Designing an antibody against a Xanthomonadaceae DUF6572 protein

A lone tryptophan marks one edge of the binding site on this DUF6572 domain-containing protein from Xanthomonadaceae. Beside it, a mostly helical surface carries hydrophobic side chains among charged ones. The binder is an antibody Fv, and its structures and binding effects are computed rather than measured, so they may be mistaken.

Target: MSEFDLDNKHPIPDLGVIDVNSVKKDAGAELHIVIATPLQADERSLERLIRKIEAYLGYIQSDEYSRQCGTPSASTTRIVVDIHPESDRMAFELLSRSRDWVTDNGATLVVAPLDLTPLQ

Starting design: VH: QVHLVQSGSELKKPGASVKVSCKASGYNIRRSLLKWVRQAPGQGLEWMGWILPKFDLPAYAQGFTGRFVFSLDTSVDTAFLEISSLKTEDTGIYYCATDPPDEGSGGLFAFDGKEVWGRGTLVTVSS VL: QSVLTQPPSASGTPGQSVNISCSGSSSNIANQDVYWYQQLPGTAPKLLIYRDDKRASGVPDRFSGSKSDTSASLAISGLRSEDEADYYCATDFDSDNPGLFGGGTKLTVL

Computed backbone of the complex, before any changes:
């Protein structure tokens, strides 16, 4: 894992892991990218987002995924980006333009802004 | 070895247009973000913005959102900067820059301190 | 608006050390990565330092970067005549301003 791949202070801290993997019995999988603090539009942040998605696409095409979930497809495999709503508009635009890329690689990209309503 | 080869100097009159090219060699332009920088004569550096070629997605700094257009021809690994309605204050050197992935990298984008700059294109706007 | 402030000039003699300062604010230097660039006369800028204190590829270890609070510094030890250049600090930013450069420091080696 390179120094670029791990940065615990960044909104995308670890490029080498699946943040949350939710396998549904007989219904496929949801793979979550969790961006819990606002993602800015600096070059490094956008590159980390792209690299994170790329890593998820590589995982769904792996033997490990196939053993757990079966053959990936856009109808059964979802990459869900749980993203802080105060993230830069360019991050959302990048995600919007990534939909075809994700579909072409056997998944569906879902953008899910986090609900920041405080628990009190 | 990665190079950015920029087009030659331009001499223009106010009101004309110019299109500066930045040809990438040694890597695929779609694998890296490409930045544009202006330097007026005797002045410092100024970020103009960038383009993500994979997604045809430009971003412009404030002050560069009107007459300045970033575009691409990825079939020849070339980025373009077009400036319309040229003004004398547009005189300066225009640079492109990128931080391409290593040859052995299988992924998109890498930022690891290997940033490469073009040599710059001088645009002179005078009556 | 945010500004990165550098001294307009600095000087040293061969073999000495110099520091070039870059003053900013909590909205930039304190919370963003700091970069340093060298621009030799008549040439394109060259990246020296990225992410506050990491040397770019091929940059000798006599160049070093540091950051404290809202200030950053480029240190150059063992000065050589070839170090005579303009030096810029920079930060990354949000989409309203994709990058910010300091005003630059002209280093003279006497």
């Amino acid at each position: 894992m390179s120094e670029f791949d791990l940065d615990n202070k960044h909104p995308i801290p670890d490029l080498g892991v699946i943040d949350v993997n939710s396998v549904k019995k007989d219904a496929g999988a949801e793979l979550h990218i969790v961006i819990a603090t606002p993602l800015q539009a600096d070059e490094r942040s956008l590159e980390r987002l792209i690299r994170k998605i790329e890593a998820y696409l590589g995982y769904i095409q792996s033997d490990e995924y196939s053993r757990q979930c079966g053959t990936p497809s856009a109808s059964t495999t979802r990459i869900v980006v749980d993203i802080h709503p105060e993230s830069d508009r360019m991050a959302f635009e990048l995600l919007s333009r990534s939909r075809d890329w994700v579909t072409d690689n056997g998944a569906t990209l879902v953008v899910a802004p986090l609900d920041l309503t405080p628990l009190q | 070895q990665v190079h950015l080869v920029q087009s030659g100097s331009e001499l223009k009159k106010p009101g004309a247009s110019v299109k500066v090219s930045c040809k990438a060699s040694g890597y695929n332009i779609r694998r890296s973000l490409l930045k544009w920088v202006r330097q007026a004569p005797g002045q410092g550096l100024e970020w103009m913005g960038w383009i993500l070629p994979k997604f045809d997605l430009p971003a412009y700094a404030q002050g560069f959102t009107g007459r300045f257009v970033f575009s691409l021809d990825t079939s020849v690994d070339t980025a373009f900067l077009e400036i319309s309605s040229l003004k004398t204050e547009d005189t300066g050197i225009y640079y492109c820059a990128t931080d391409p992935p290593d040859e052995g990298s299988g992924g998109l984008f890498a930022f690891d301190g290997k940033e490469v700059w073009g040599r710059g294109t001088l645009v002179t706007v005078s009556s | 608006q945010s500004v990165l402030t550098q001294p307009p000039s600095a000087s040293g003699t061969p073999g000495q050390s110099v520091n070039i300062s870059c003053s900013g604010s909590s909205s930039n230097i304190a919370n963003q990565d700091v970069y340093w660039y060298q621009q030799l006369p008549g040439t394109a800028p060259k990246l020296l330092i990225y992410r506050d204190d990491k040397r770019a590829s091929g940059v000798p270890d006599r160049f070093s970067g540091s950051k404290s609070d809202t200030s950053a510094s480029l240190a150059i030890s063992g000065l050589r005549s070839e170090d005579e250049a303009d030096y810029y600090c920079a930060t990354d930013f949000d989409s309203d301003n994709p990058g910010l450069f300091g005003g630059g420091t002209k280093l003279t080696v006497l």

Binder residues are labelled HC (heavy chain) or LC (light chain), and all others belong to the target. Numbering is sequential along each chain. Every mutant is made from the running best, initially the starting design, and compared with it.

Are HC Phe55 to Tyr and HC Leu108 to Ala neutral for binding? No, they are predicted to be severely detrimental. HC Phe55, in CDR-H2, rests against Ile50, Leu94, Arg97, Ser98 and Trp101, while HC Leu108, in CDR-H3, covers Ile50, Glu54 and Trp101. The mutant has no reliable pose. A hydroxyl may suit this largely oily patch poorly, and alanine may leave it uncovered, but either mutation could be responsible.

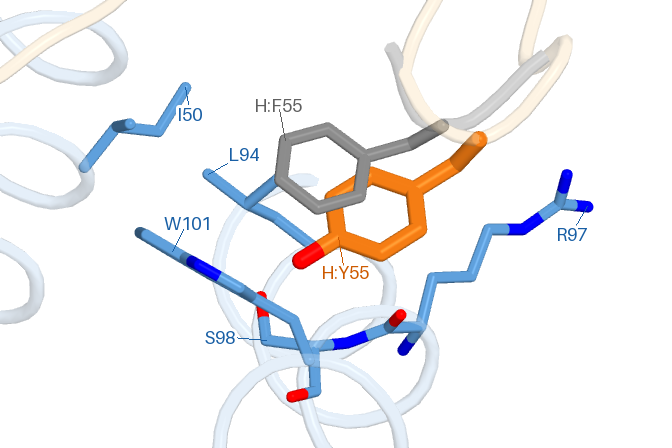
HC Phe55 to Tyr is overlaid on the earlier pose near Ile50, Leu94 and Trp101, with the old side chain gray, the new one orange and target residues blue. Each close-up shows one of several predicted models, with close polar atoms joined by dashes; the text counts only contacts that most of the models share.

Is a mutant with HC Leu33 to Tyr, HC Leu57 to His, HC Phe109 to Val and HC Phe111 to Lys likely to gain or lose affinity? It is predicted to lose a great deal. Originally HC Leu33 touches Glu43, HC Leu57 meets Met90, Leu94 and Arg97, HC Phe109 meets Glu47 and Ile50, and HC Phe111 meets Phe4 and Glu47. No convincing complex emerges, perhaps because so much hydrophobic packing changes at once.

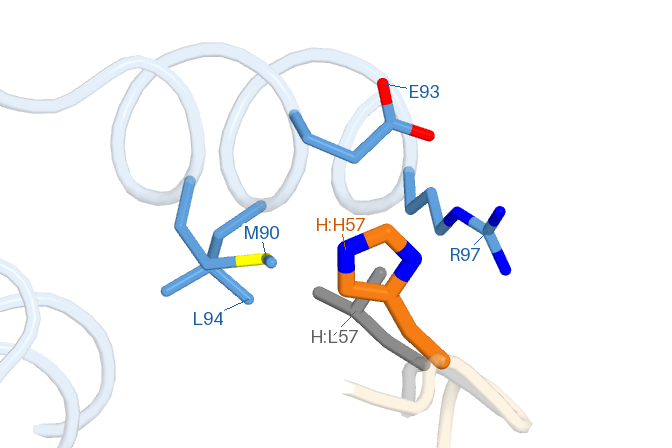
HC Leu57 to His is overlaid on the earlier pose beside Met90, Glu93, Leu94 and Arg97.

Does HC Lys35 to Gly cost us anything? Yes, predicted binding falls sharply. This CDR-H1 lysine forms a salt bridge with Glu43, and with glycine the binder cannot be placed reliably. As this is the only mutation, the lysine evidently matters, probably by balancing the glutamate's charge.

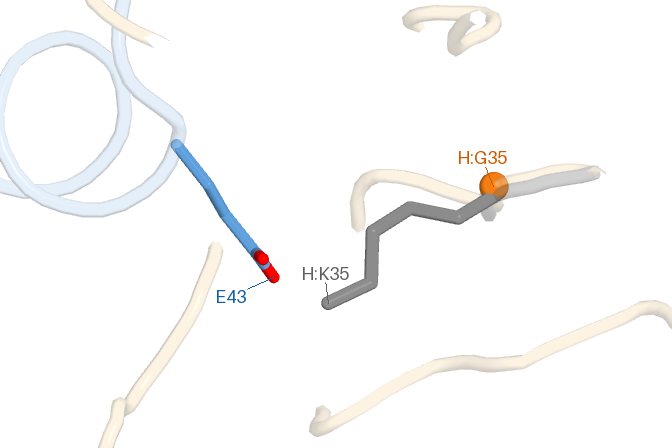
HC Lys35 to Gly is overlaid on the earlier pose opposite Glu43.

If we swap in HC Gly107 to Tyr, HC Leu108 to Ile, LC Asn31 to Arg and LC Asp96 to Glu, does the binder hold on any differently? Yes, it is predicted to hold on better. HC Gly107 only grazes Glu54, whereas the tyrosine lies against Arg51, a good partner for an aromatic ring. HC Ile108 keeps the contact with Ile50, but its backbone hydrogen bond goes to Glu47 instead of Glu54. LC Arg31 brushes Gln40, and LC position 96 makes no lasting contact either way. Nearby, HC Phe111 picks up Glu43 and Arg44, and HC Phe109 loses a backbone hydrogen bond to Arg51. The credit cannot be divided, and all four mutations enter the running best.

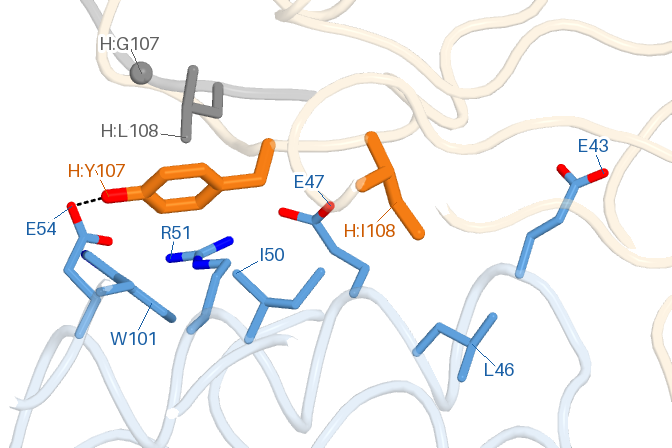
HC Leu108 to Ile and HC Gly107 to Tyr appear near Glu47, Ile50, Arg51 and Glu54, with the old binder overlaid on the new pose.

Do HC Ala110 to Arg and LC Gln32 to Phe raise, lower or preserve binding? The prediction is that they raise it. Neither original residue has a steady contact. LC Phe32, in CDR-L1, now lies against Gln40 and Asp42 in a target loop, while HC Arg110 sits near the like-charged Arg51. LC Arg51 gains packing with Phe4 and a salt bridge with Glu47, and HC Ile108 hydrogen-bonds to Glu54, though HC Phe111 leaves Phe4 and Arg44. The added contacts plausibly outweigh any repulsion. Both mutations carry forward.

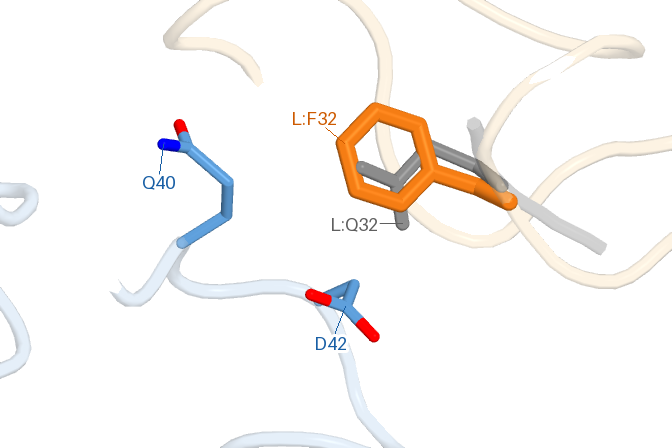
LC Gln32 to Phe is shown beside Gln40 and Asp42.

Is binding lower or higher after HC Asp56 to Gln and HC Ile108 to Val? It is predicted to be much lower. HC position 56 keeps its backbone hydrogen bond to Arg97. HC Ile108 bonds to Glu54 and packs against it and Trp101, but valine only skims Glu54. The shorter side chain may lack the necessary reach, though removing a negative charge near Arg97 could also hurt. Neither mutation is kept.

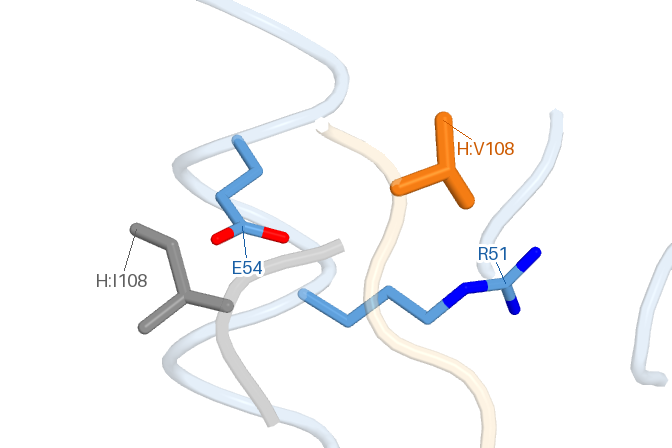
HC Ile108 to Val appears near Arg51 and Glu54, with the old binder overlaid on the new pose.

Is LC Asp92 to Trp a neutral change? No, it is predicted to be detrimental. This CDR-L3 aspartate sits near the like charges of Asp42 and Glu43, yet hydrogen-bonds to the Glu43 backbone. Tryptophan packs against both but gives up that bond. Although new hydrogen bonds to Glu43 and Asp88 appear elsewhere, LC Phe93 loses Gln40 and Ala41, and HC Leu57 loses Arg97. The bulky ring may unsettle a close fit, so the aspartate stays.

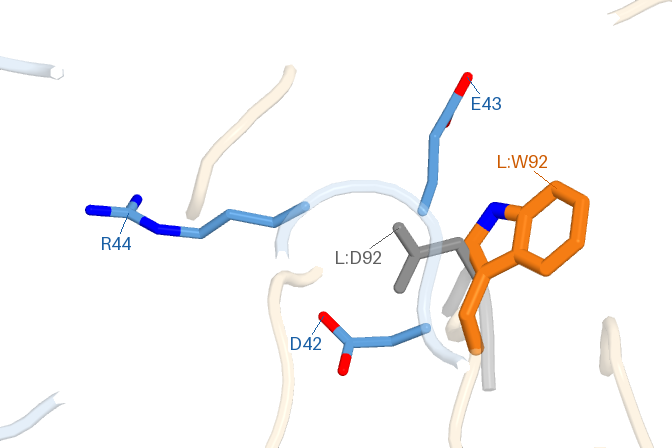
LC Asp92 to Trp is shown with Asp42, Glu43 and Arg44.

Is HC Phe109 to Leu likely to gain or lose affinity? The prediction favors a gain. Both side chains pack against Leu46, Glu47 and Ile50, so the local contacts do not explain the difference. Elsewhere, LC Asp33 gains a salt bridge with Arg44 and HC Trp50 loses Met90, hinting that the smaller leucine lets the binder settle differently. This mutant becomes the running best.

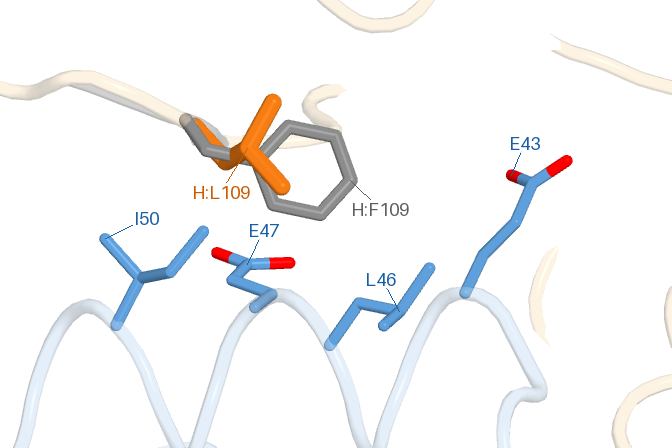
HC Phe109 to Leu is shown among Glu43, Leu46, Glu47 and Ile50.

Does LC Tyr35 to Lys cost us anything? No, predicted binding holds about level. The CDR-L1 tyrosine hardly reaches Glu43, while lysine forms a salt bridge with it. Since HC Lys35 already pairs with that glutamate, a second positive charge may add little. The running best keeps the tyrosine.

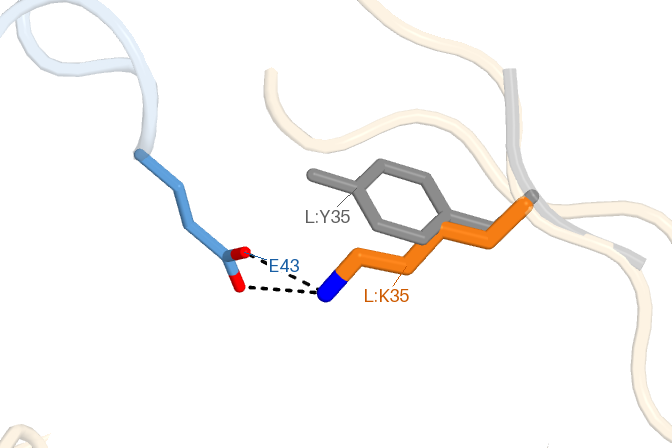
LC Tyr35 to Lys is shown next to Glu43.

With HC Leu57 to Tyr, HC Pro58 to Phe, HC Ile108 to Tyr and HC Leu109 to Lys, does the binder hold on any differently? Yes, its predicted hold is far weaker. HC Leu57 covers Met90, Glu93, Leu94 and Arg97, and HC Pro58 grazes Met90. HC Ile108 and HC Leu109 both meet Ile50, along with Trp101 and Leu46 respectively. The mutant yields no dependable pose and is dropped. Crowding by the rings and a charge on the hydrophobic patch are both possible causes.

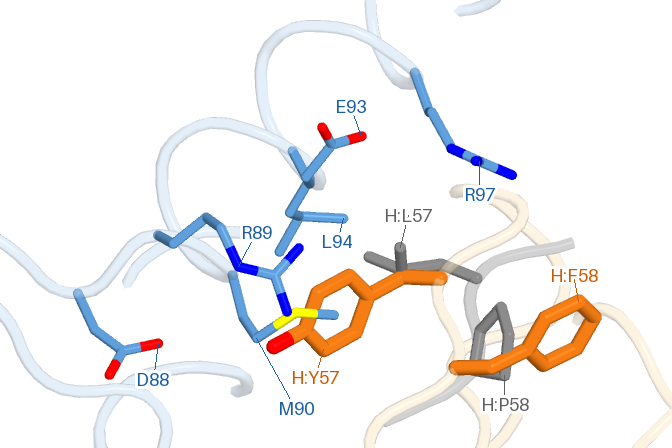
HC Leu57 to Tyr and HC Pro58 to Phe are overlaid on the earlier pose near Met90, Glu93, Leu94 and Arg97.

Do HC Asp56 to Tyr and LC Asp92 to Glu raise, lower or preserve binding? They are predicted to lower it greatly. The two aspartates make hydrogen bonds with Arg97 and the Glu43 backbone respectively, and the mutant has no trustworthy pose. Glutamate may push its charge too near Asp42 and Glu43, or tyrosine may fit poorly beside Arg97. Both aspartates remain.

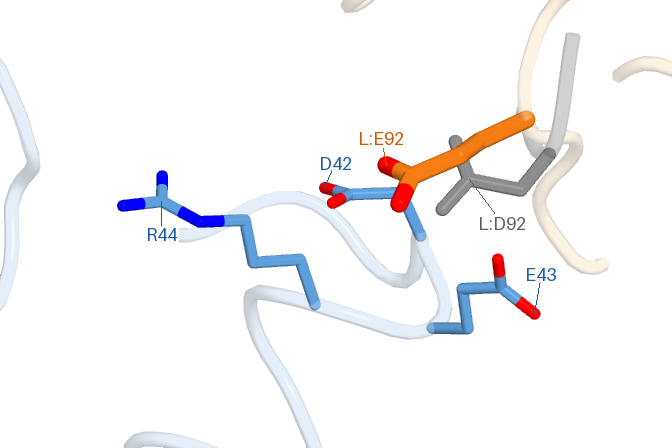
LC Asp92 to Glu is shown near Asp42, Glu43 and Arg44.

Is binding lower or higher after HC Phe111 to Ile? Neither, as it is predicted to be essentially the same. Isoleucine keeps the packing against Glu43 and the backbone hydrogen bond to Glu47, but loses the packing against Glu47. A new salt bridge from HC Arg110 to Glu54 and a hydrogen bond from LC Asp92 to the Arg44 backbone may compensate. The running best is unchanged.

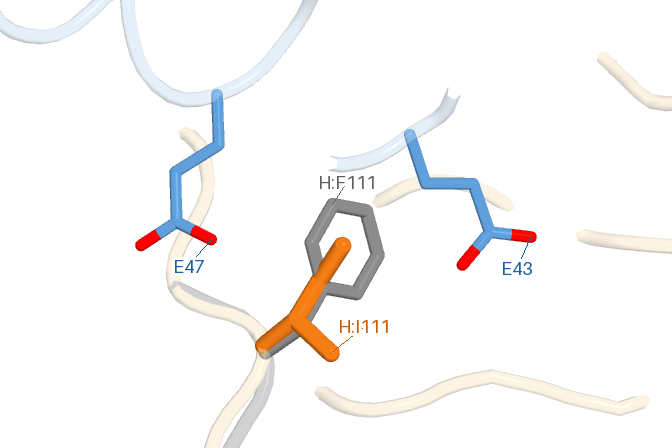
HC Phe111 to Ile is shown with Glu43 and Glu47.

Are HC Tyr107 to Trp, LC Phe32 to Tyr, LC Tyr35 to Val and LC Arg51 to Lys neutral together? No, they are predicted to be highly detrimental. Beforehand, HC Tyr107 lies against Arg51, LC Phe32 covers Gln40 and Asp42, and LC Tyr35 skims Glu43. LC Arg51, in CDR-L2, touches Phe4 and pairs with Glu47. The mutant cannot be positioned with confidence, so the cause is unclear, and it is set aside.

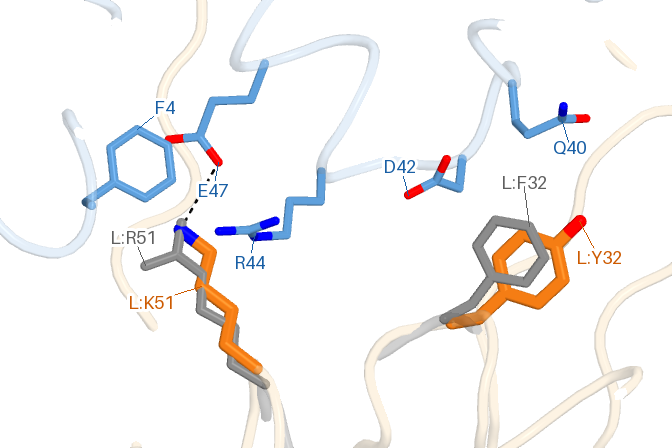
LC Arg51 to Lys and LC Phe32 to Tyr appear near Phe4, Gln40, Asp42, Arg44 and Glu47.

Are HC Ala59 to Ser and HC Tyr107 to Phe likely to gain or lose affinity? Probably neither, since predicted affinity holds. Serine touches Met90 as alanine does, and phenylalanine lies against Arg51 as tyrosine does, suggesting that the tyrosine hydroxyl is dispensable. The running best stands.

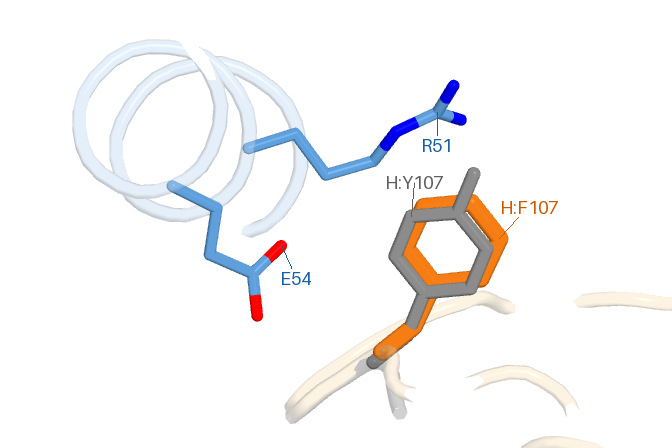
HC Tyr107 to Phe is shown beside Arg51 and Glu54.

The overall best design carries HC Tyr107, HC Ile108, HC Leu109, HC Arg110, LC Arg31, LC Phe32 and LC Glu96. It is predicted to bind far better than the start, through a confidently modelled interface.

Final design: VH: QVHLVQSGSELKKPGASVKVSCKASGYNIRRSLLKWVRQAPGQGLEWMGWILPKFDLPAYAQGFTGRFVFSLDTSVDTAFLEISSLKTEDTGIYYCATDPPDEGSGYILRFDGKEVWGRGTLVTVSS VL: QSVLTQPPSASGTPGQSVNISCSGSSSNIARFDVYWYQQLPGTAPKLLIYRDDKRASGVPDRFSGSKSDTSASLAISGLRSEDEADYYCATDFDSENPGLFGGGTKLTVL

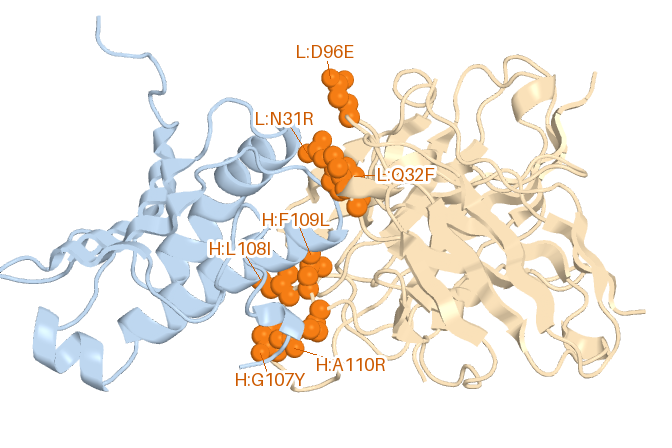
The whole final complex shows the target in pale blue, the binder in pale orange and the side chains that differ from the start as orange spheres.

Against this target, the predictions favor hydrophobic cover for Leu46, Ile50, Met90, Leu94 and Trp101, supplied by HC Trp50, HC Phe55, HC Leu57, HC Ile108 and HC Leu109, with leucine preferred to phenylalanine at that last position. They favor a lysine at HC 35 to pair with Glu43, and the best design adds salt bridges from LC Arg51 to Glu47, LC Asp33 to Arg44 and LC Lys54 to Glu3. Aromatic rings appear to suit HC 107, against Arg51, and LC 32, against Gln40 and Asp42, while HC 111 accepts phenylalanine or isoleucine.

The predictions argue against removing HC Lys35 or putting tryptophan at LC 92, where aspartate fares best despite its acidic neighbors. More tentatively, because these mutations come in groups, they discourage replacing HC Asp56, shrinking HC 108, or bringing polar or charged side chains onto the hydrophobic patch.